The target is large ribosomal subunit protein bL9 from Pseudomonadota.

Target sequence: MEVILLEKVENLGNLGDKVRVRAGYARNYLLPQGKAKFATEANLAEFEARRAELEKAAAESLAAAESRRDKLEAMTVTVTAKAGGEGKLFGSVGTADIADAVTAAGGELEKREVRMPDGPLRVVGEYEIALQLHTDVKATLKVVVAGEE

Starting minibinder sequence: GNKEELIQALQERLQAVEQGLSPDAPDSLIDYIEDVVEEEPELGEAAKEVFEQGFEQIYLAFDEMMKQGKIDEEAFKQVFMRAGQQFLQWLQSQ

Predicted structure:
């Protein structure tokens, strides 16, 4: 019997796959638990309409992230922090500090979108900070860490 | 392979469903017909068409049961058995 999967089913397929299954597996497991529907023209059309909506939303999300990338890559943000000798910070500049500086400068950025694999910044200077704005959209943000004193 | 052997196997499976020999008998009947249609090219495209018509009735009945929030065990057995009987009648007429 053919079914369309409404979710990933281990050892069978992914959401949207049309798969052939034994009648007992469909009747006792997949259908009653809402994991699949029979692959009728009506159910396939219903799923494809929902898939088209999901794909449209994903395209809009990607385009919005690309627009954000263009704006953020045109910015240079300054984070001011207390520094001592040789420009060493008394504390550090982390992902939250960078996101706050972008927001203060009129941009849009959340701390979870900031990537700092080497940890927080501890010295005044100019940095290029990696951003992950979307699964398929990366950006580079110019950050200046400036000392108050 | 042999048409008479297929007819006898279908009759035995339909009888198992009617007698309630196991809760899986209706599923086994449908799976057997699907296997025969896919594995026996001698039956041709007409066998596939008859089988697909029976499956459409099964699909519609299950969709209606799911709208009501449950699958009725006796109702599904009757749907599976009817599809099997239709396929057997077609096969016997060939």
């Amino acid at each position: 019997m053919e079914v369309i999967l409404l979710e990933k089913v281990e050892n069978l397929g992914n959401l949207g796959d049309k798969v052939r299954v034994r009648a007992g597996y469909a009747r006792n497991y997949l259908l009653p638990q809402g994991k699949a529907k029979f692959a009728t023209e009506a159910n396939l059309a219903e799923f494809e309409a929902r898939r088209a909506e999901l794909e449209k939303a994903a395209a809009e999300s990607l385009a919005a992230a690309e627009s954000r990338r263009d704006k953020l890559e045109a910015m240079t943000v300054t984070v001011t922090a207390k520094a001592g000798g040789e420009g060493k910070l008394f504390g550090s500049v982390g992902t939250a500090d960078i996101a706050d500086a972008v927001t203060a400068a009129g941009g849009e950025l959340e701390k979870r979108e900031v990537r700092m694999p080497d940890g927080p910044l501890r010295v005044v200077g100019e940095y290029e900070i990696a951003l992950q704005l979307h699964t398929d959209v990366k950006a580079t943000l110019k950050v200046v860490v400036a000392g108050e004193e | 392979g042999n048409k008479e052997e297929l007819i006898q196997a279908l009759q035995e499976r339909l009888q198992a469903v009617e007698q309630g020999l196991s809760p899986d008998a209706p599923d086994s009947l449908i799976d057997y017909i699907e296997d025969v249609v896919e594995e026996e090219p001698e039956l041709g495209e007409a066998a596939k068409e008859v089988f697909e018509q029976g499956f459409e009735q099964i699909y519609l009945a299950f969709d209606e049961m799911m709208k009501q929030g449950k699958i009725d065990e006796e109702a599904f057995k009757q749907v599976f058995m009817r599809a099997g009987q239709q396929f057997l009648q077609w096969l016997q007429s060939q």

All structures and changes in binding described here are computed by a model, not measured.

The first mutant, F55E/Y59A/F76L, scores far above the starting design. In binder helix 3, F55 only rests against target M1, whereas E55 keeps that contact, hydrogen bonds to the M1 backbone and forms a salt bridge with target R20. The small A59 retains only target F38 from the tyrosine's partners, and L76 in helix 4 loosens the contact with target R27. The new charge pair plausibly outweighs these losses, although no mutation is tested alone. This mutant becomes the parent.

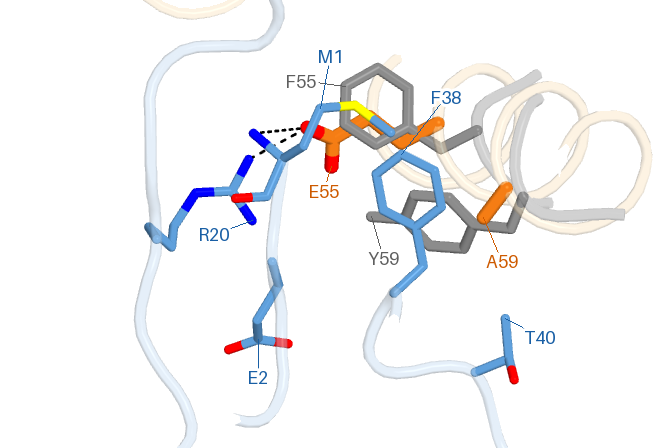
Y59A and F55E near target M1, R20 and F38, with old side chains in gray, new ones in orange and target residues in blue. Dashes in these pictures mark polar contacts in a single prediction; some don't hold up in repeat predictions, and the text doesn't count them.

L21E/F62Y/V79A is superior to the parent by the score. Y62 in helix 3 lies against target L31 and F38, just as the phenylalanine does. Binder positions 21, in a loop, and 79, in helix 4, have no lasting target contact before or after, while binder I30 gains one with target A23. These small differences do not clearly explain the gain. All three mutations carry forward.

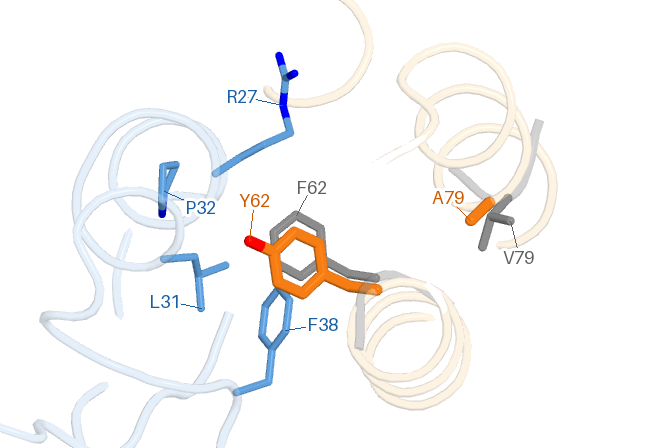
F62Y and V79A, shown with target R27, L31, P32 and F38.

E21L/A59Y, which restores two starting residues, scores above the parent. Binder position 21 still has no partner on the target. Where A59 reaches only target F38, Y59 spreads across M1, F38 and T40 and hydrogen bonds to the backbone of target E2. Binder F80 also gains target M1, though E55 lets go of it and L76 slips from target R27. Filling this patch with a large ring is the likely benefit, and the mutant is the new parent.

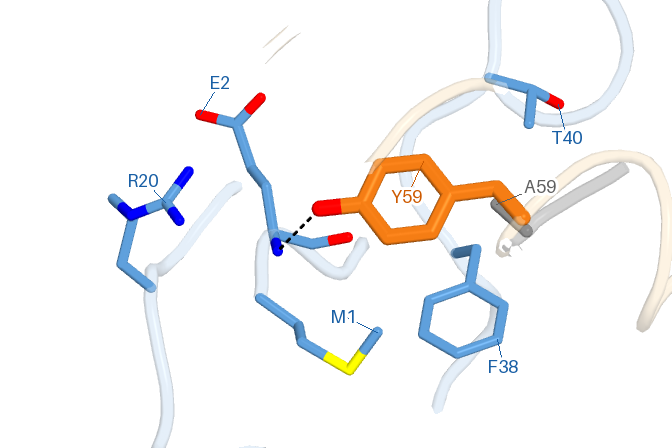
A59Y beside target M1, E2, F38 and T40.

Y59F/F80Y is far less likely to bind than the parent, by the model. F59 covers the same target residues as the tyrosine but has no hydroxyl for the E2 backbone. In helix 4, Y80 keeps target M1 and loses R27. Either loss could account for the drop, and the parent stays.

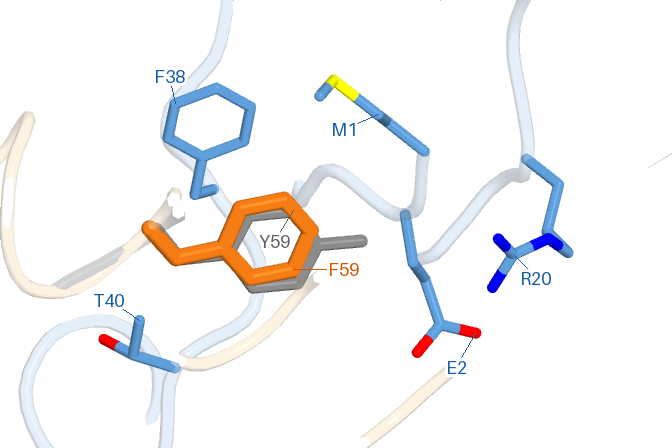
Y59F beside target M1, E2, F38 and T40.

E55D/I58E/L60V, all in helix 3, scores far below the parent. The model cannot place this mutant reliably, so any explanation rests on the parent's contacts. Aspartate may be too short to reach target R20 as E55 does, and E58 puts a charge where isoleucine meets the nonpolar side chain of target M1. Binder L60 only grazes target T40, making it a weaker suspect.

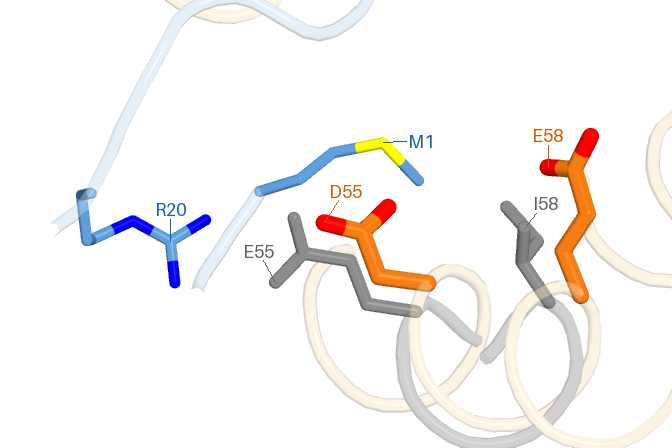
E55D and I58E laid onto the parent's pose, with target M1 and R20.

By the score, E34Q/E55L/Y62W is far inferior to the parent. Binder E34, in helix 2, and E55 both lose their salt bridges to target R20, leaving Q34 leaning on R20 and L55 on target M1. The larger W62 adds target P32 to L31 and F38, and binder E38 steps in to pair with R20. The added contacts do not rescue the mutant, which suggests that the original charge pairing matters more, or that tryptophan fits poorly.

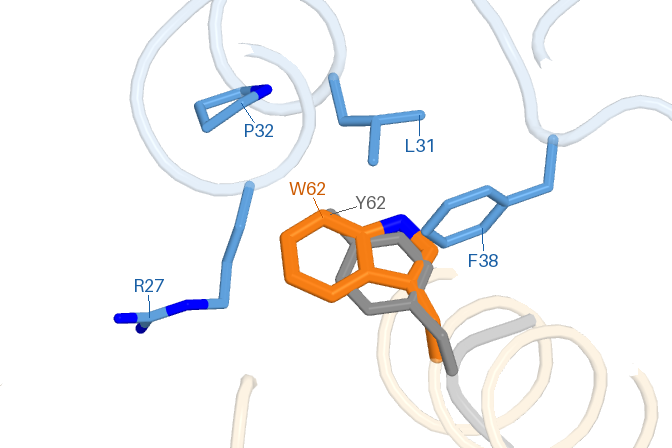
Y62W among target R27, L31, P32 and F38.

D27M/E55Q/Y59I scores far below the parent. M27 in helix 2 still lies along target A23 and G24 and touches R27, but cannot form the aspartate's salt bridge with it. Q55 likewise trades the bridge to target R20 for contact with M1, and I59 holds only target F38. New polar links, from binder D24 to target N28 and from binder E38 to target R20, apparently fail to compensate.

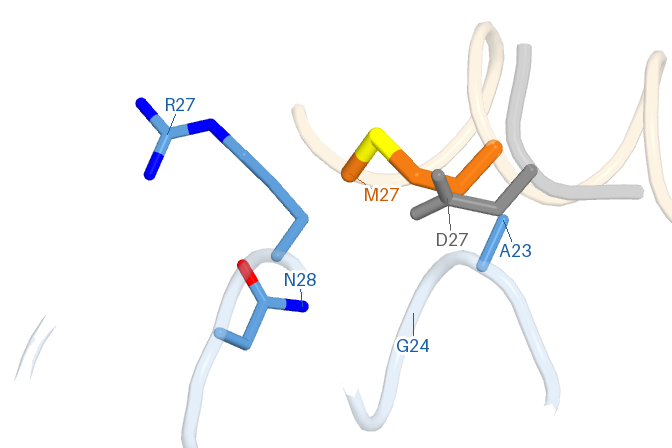
D27M next to target A23, G24, R27 and N28.

The model rates D27S/I30Q/Y59S far less likely to bind than the parent, and finds no dependable arrangement for the complex. Serine lacks the charge that binder D27 offers target R27, and also the reach of Y59 across target M1, F38 and T40. Binder I30 only brushes M1 in the parent. Weakening the hold of helices 2 and 3 at once is a plausible cause.

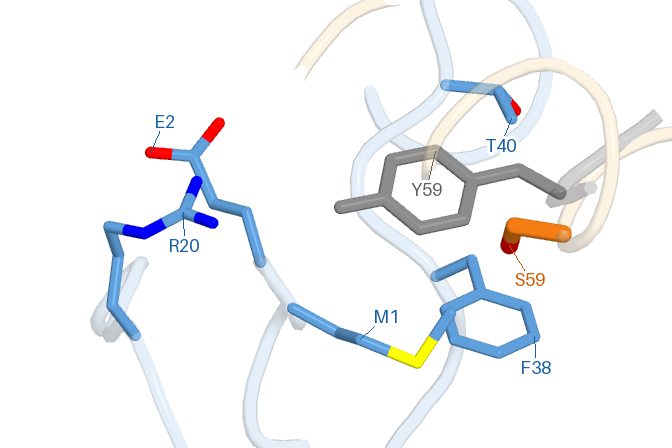
Y59S laid onto the parent's pose, near target M1, E2, F38 and T40.

N2S/Y59A/D63E is inferior to the parent by the score. Binder position 2, in helix 1, has no stable target contact either way, and E63 preserves the hydrogen bond that D63 makes to target N43. The clearest change is at A59, which gives up target M1, T40 and the E2 backbone, while binder F80 also leaves M1. This suggests that the first mutant gains in spite of its Y59A.

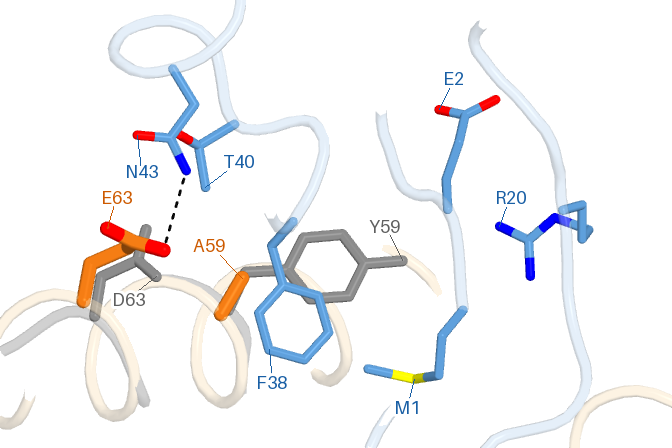
Y59A and D63E with target M1, E2, F38, T40 and N43.

D31P/F51Q/E56L falls far below the parent in score, and its placement on the target is uncertain. In the parent, binder D31 lies against target R22, pairs with its charge and hydrogen bonds to the backbone of target A23. Proline can supply neither polar interaction and may also distort helix 2. Binder F51 and E56 in helix 3 have only marginal contacts, so the proline is the likeliest cause.

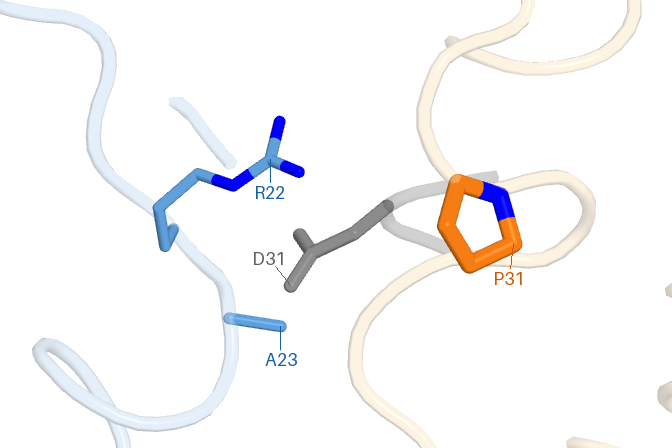
D31P superimposed on the parent's pose, by target R22 and A23.

D27I/Y62R is far less likely to bind, by the model, and yields no trustworthy complex. Isoleucine removes the binder's charge at position 27, opposite target R27. Arginine replaces the ring that covers target L31 and F38, and brings a positive charge near that same target arginine. Lost attraction and added repulsion may both contribute.

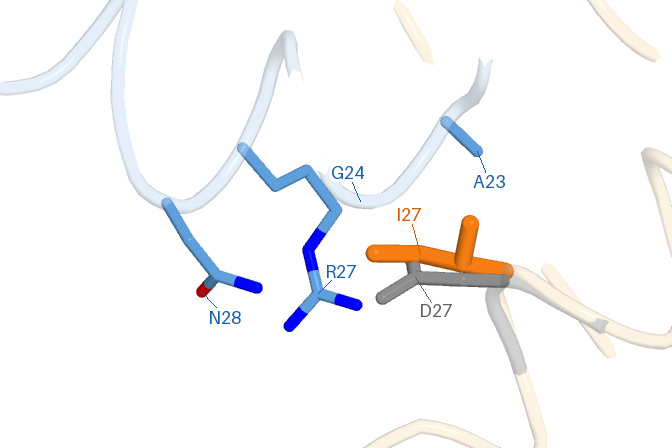
D27I laid onto the parent's pose, with target A23, G24, R27 and N28.

F51L/Y62Q scores far below the parent. Q62 abandons target L31 and F38 to hydrogen bond with the side chain and backbone of target R27, and L51 loses a faint contact with target R20. The binder shifts, so that E55 no longer pairs with R20 and both I58 and Y59 leave target M1. New hydrogen bonds seem a poor exchange for an aromatic ring that may keep helix 3 seated.

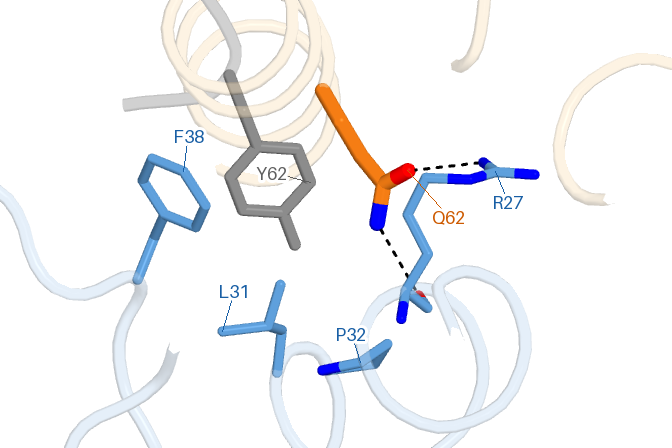
Y62Q among target R27, L31, P32 and F38.

P26K/D31N/L76K is far inferior by the score, and the model settles on no clear binding mode. N31 keeps roughly the aspartate's shape but lacks its charge for target R22. The lysines replace binder P26, which has no regular target contact, and L76, which just skims target R27. Every mutation here makes the binder more positive, probably a poor match for an arginine-rich surface.

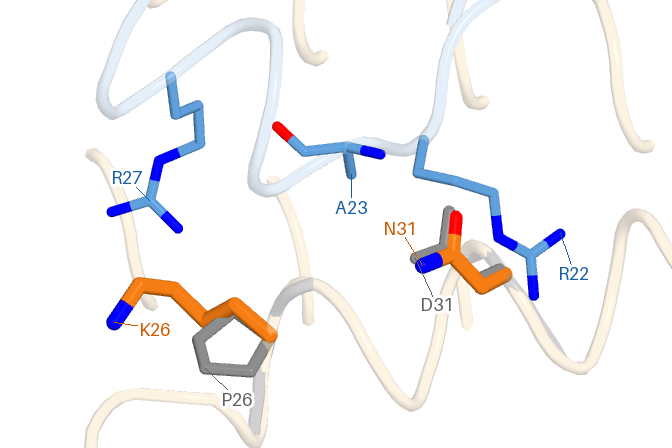
D31N and P26K superimposed on the parent's pose, with target R22, A23 and R27.

D35S/F51L/Y59A scores below the parent. S35 in helix 2 drops the salt bridge to target R22, L51 no longer reaches target R20, and A59 again keeps only target F38. Binder I30, E34 and E55 pick up contacts with target M1 as F80 loses its own, but these do not appear to replace what is removed.

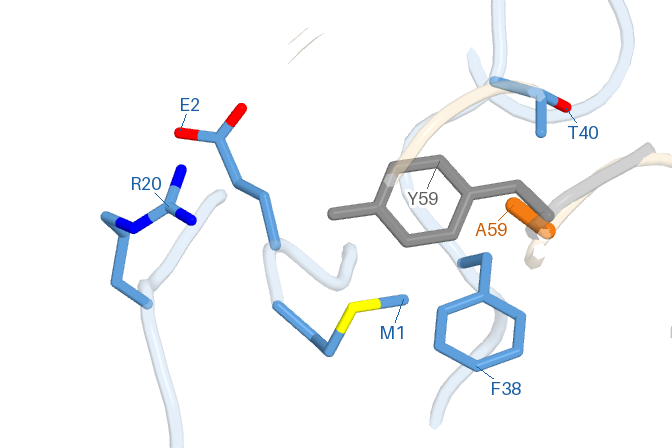
Y59A near target M1, E2, F38 and T40.

E40Q/F51L/Y59A is less likely to bind than the parent, by the model. Binder position 40 sits in a loop and engages the target as neither residue, and the changes around target M1 and R20 repeat those of the previous mutant. The setback is of the same order with D35 intact, which points to the shared mutations, most plausibly Y59A, and hints that the D35 salt bridge is secondary.

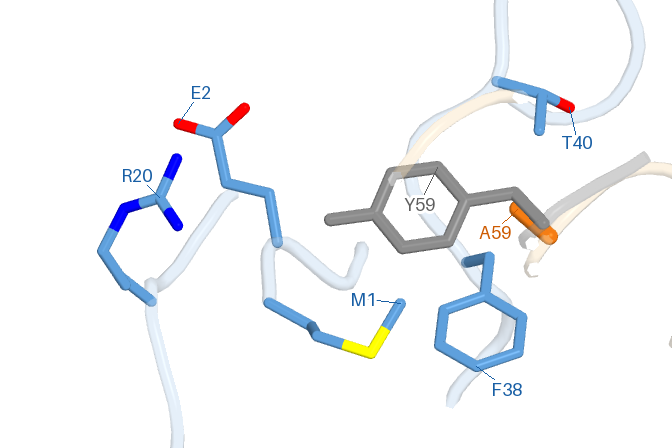
Y59A with target M1, E2, R20, F38 and T40.

D35L/I58T/Y59R scores far below the parent, with no reliable placement on the target. L35 cannot pair with target R22, and T58 offers target M1 less nonpolar surface than isoleucine. R59 swaps the tyrosine ring for a flexible, positive side chain at the largely nonpolar patch around target M1 and F38. Their separate effects cannot be told apart.

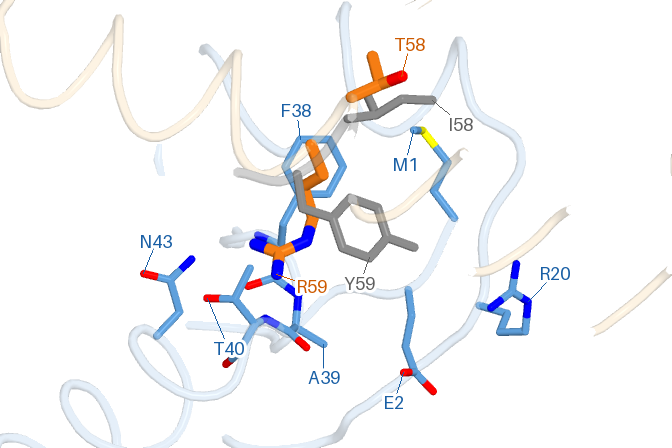
Y59R and I58T laid onto the parent's pose, near target M1, E2, F38 and T40.

The best design of the series is the parent established by E21L/A59Y. It differs from the start by F55E/F62Y/F76L/V79A, scores far above it and has a confidently predicted interface.

Final sequence: GNKEELIQALQERLQAVEQGLSPDAPDSLIDYIEDVVEEEPELGEAAKEVFEQGEEQIYLAYDEMMKQGKIDEEALKQAFMRAGQQFLQWLQSQ

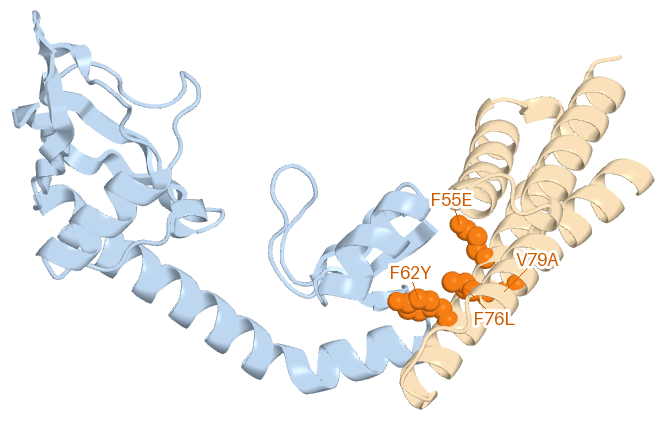
The whole final complex, with the target in pale blue, the binder in pale orange and side chains that differ from the start as orange spheres.

The predictions favor a binder that meets this target's arginines with acidic side chains. Binder D27 and E73 pair with target R27, D31 and D35 with target R22, and E34 and E55 with target R20. D31 also hydrogen bonds to the backbone of target A23, and binder D63 to target N43. Every mutant that replaces D27, D31 or E55 scores far lower, although each carries other mutations too.

Alongside these charges, the predictions favor aromatic and nonpolar cover for target M1, L31 and F38. Tyrosine suits binder position 59, where the ring spans the patch and the hydroxyl can reach the target E2 backbone. Position 62 does well with tyrosine or phenylalanine, and binder I58 and F80 complete the packing around target M1. The changes to avoid, as far as combined mutations can show, are neutralizing the central acids, adding positive charge near the target's arginines, putting proline at position 31, and placing small or strongly polar side chains at binder positions 58, 59 and 62.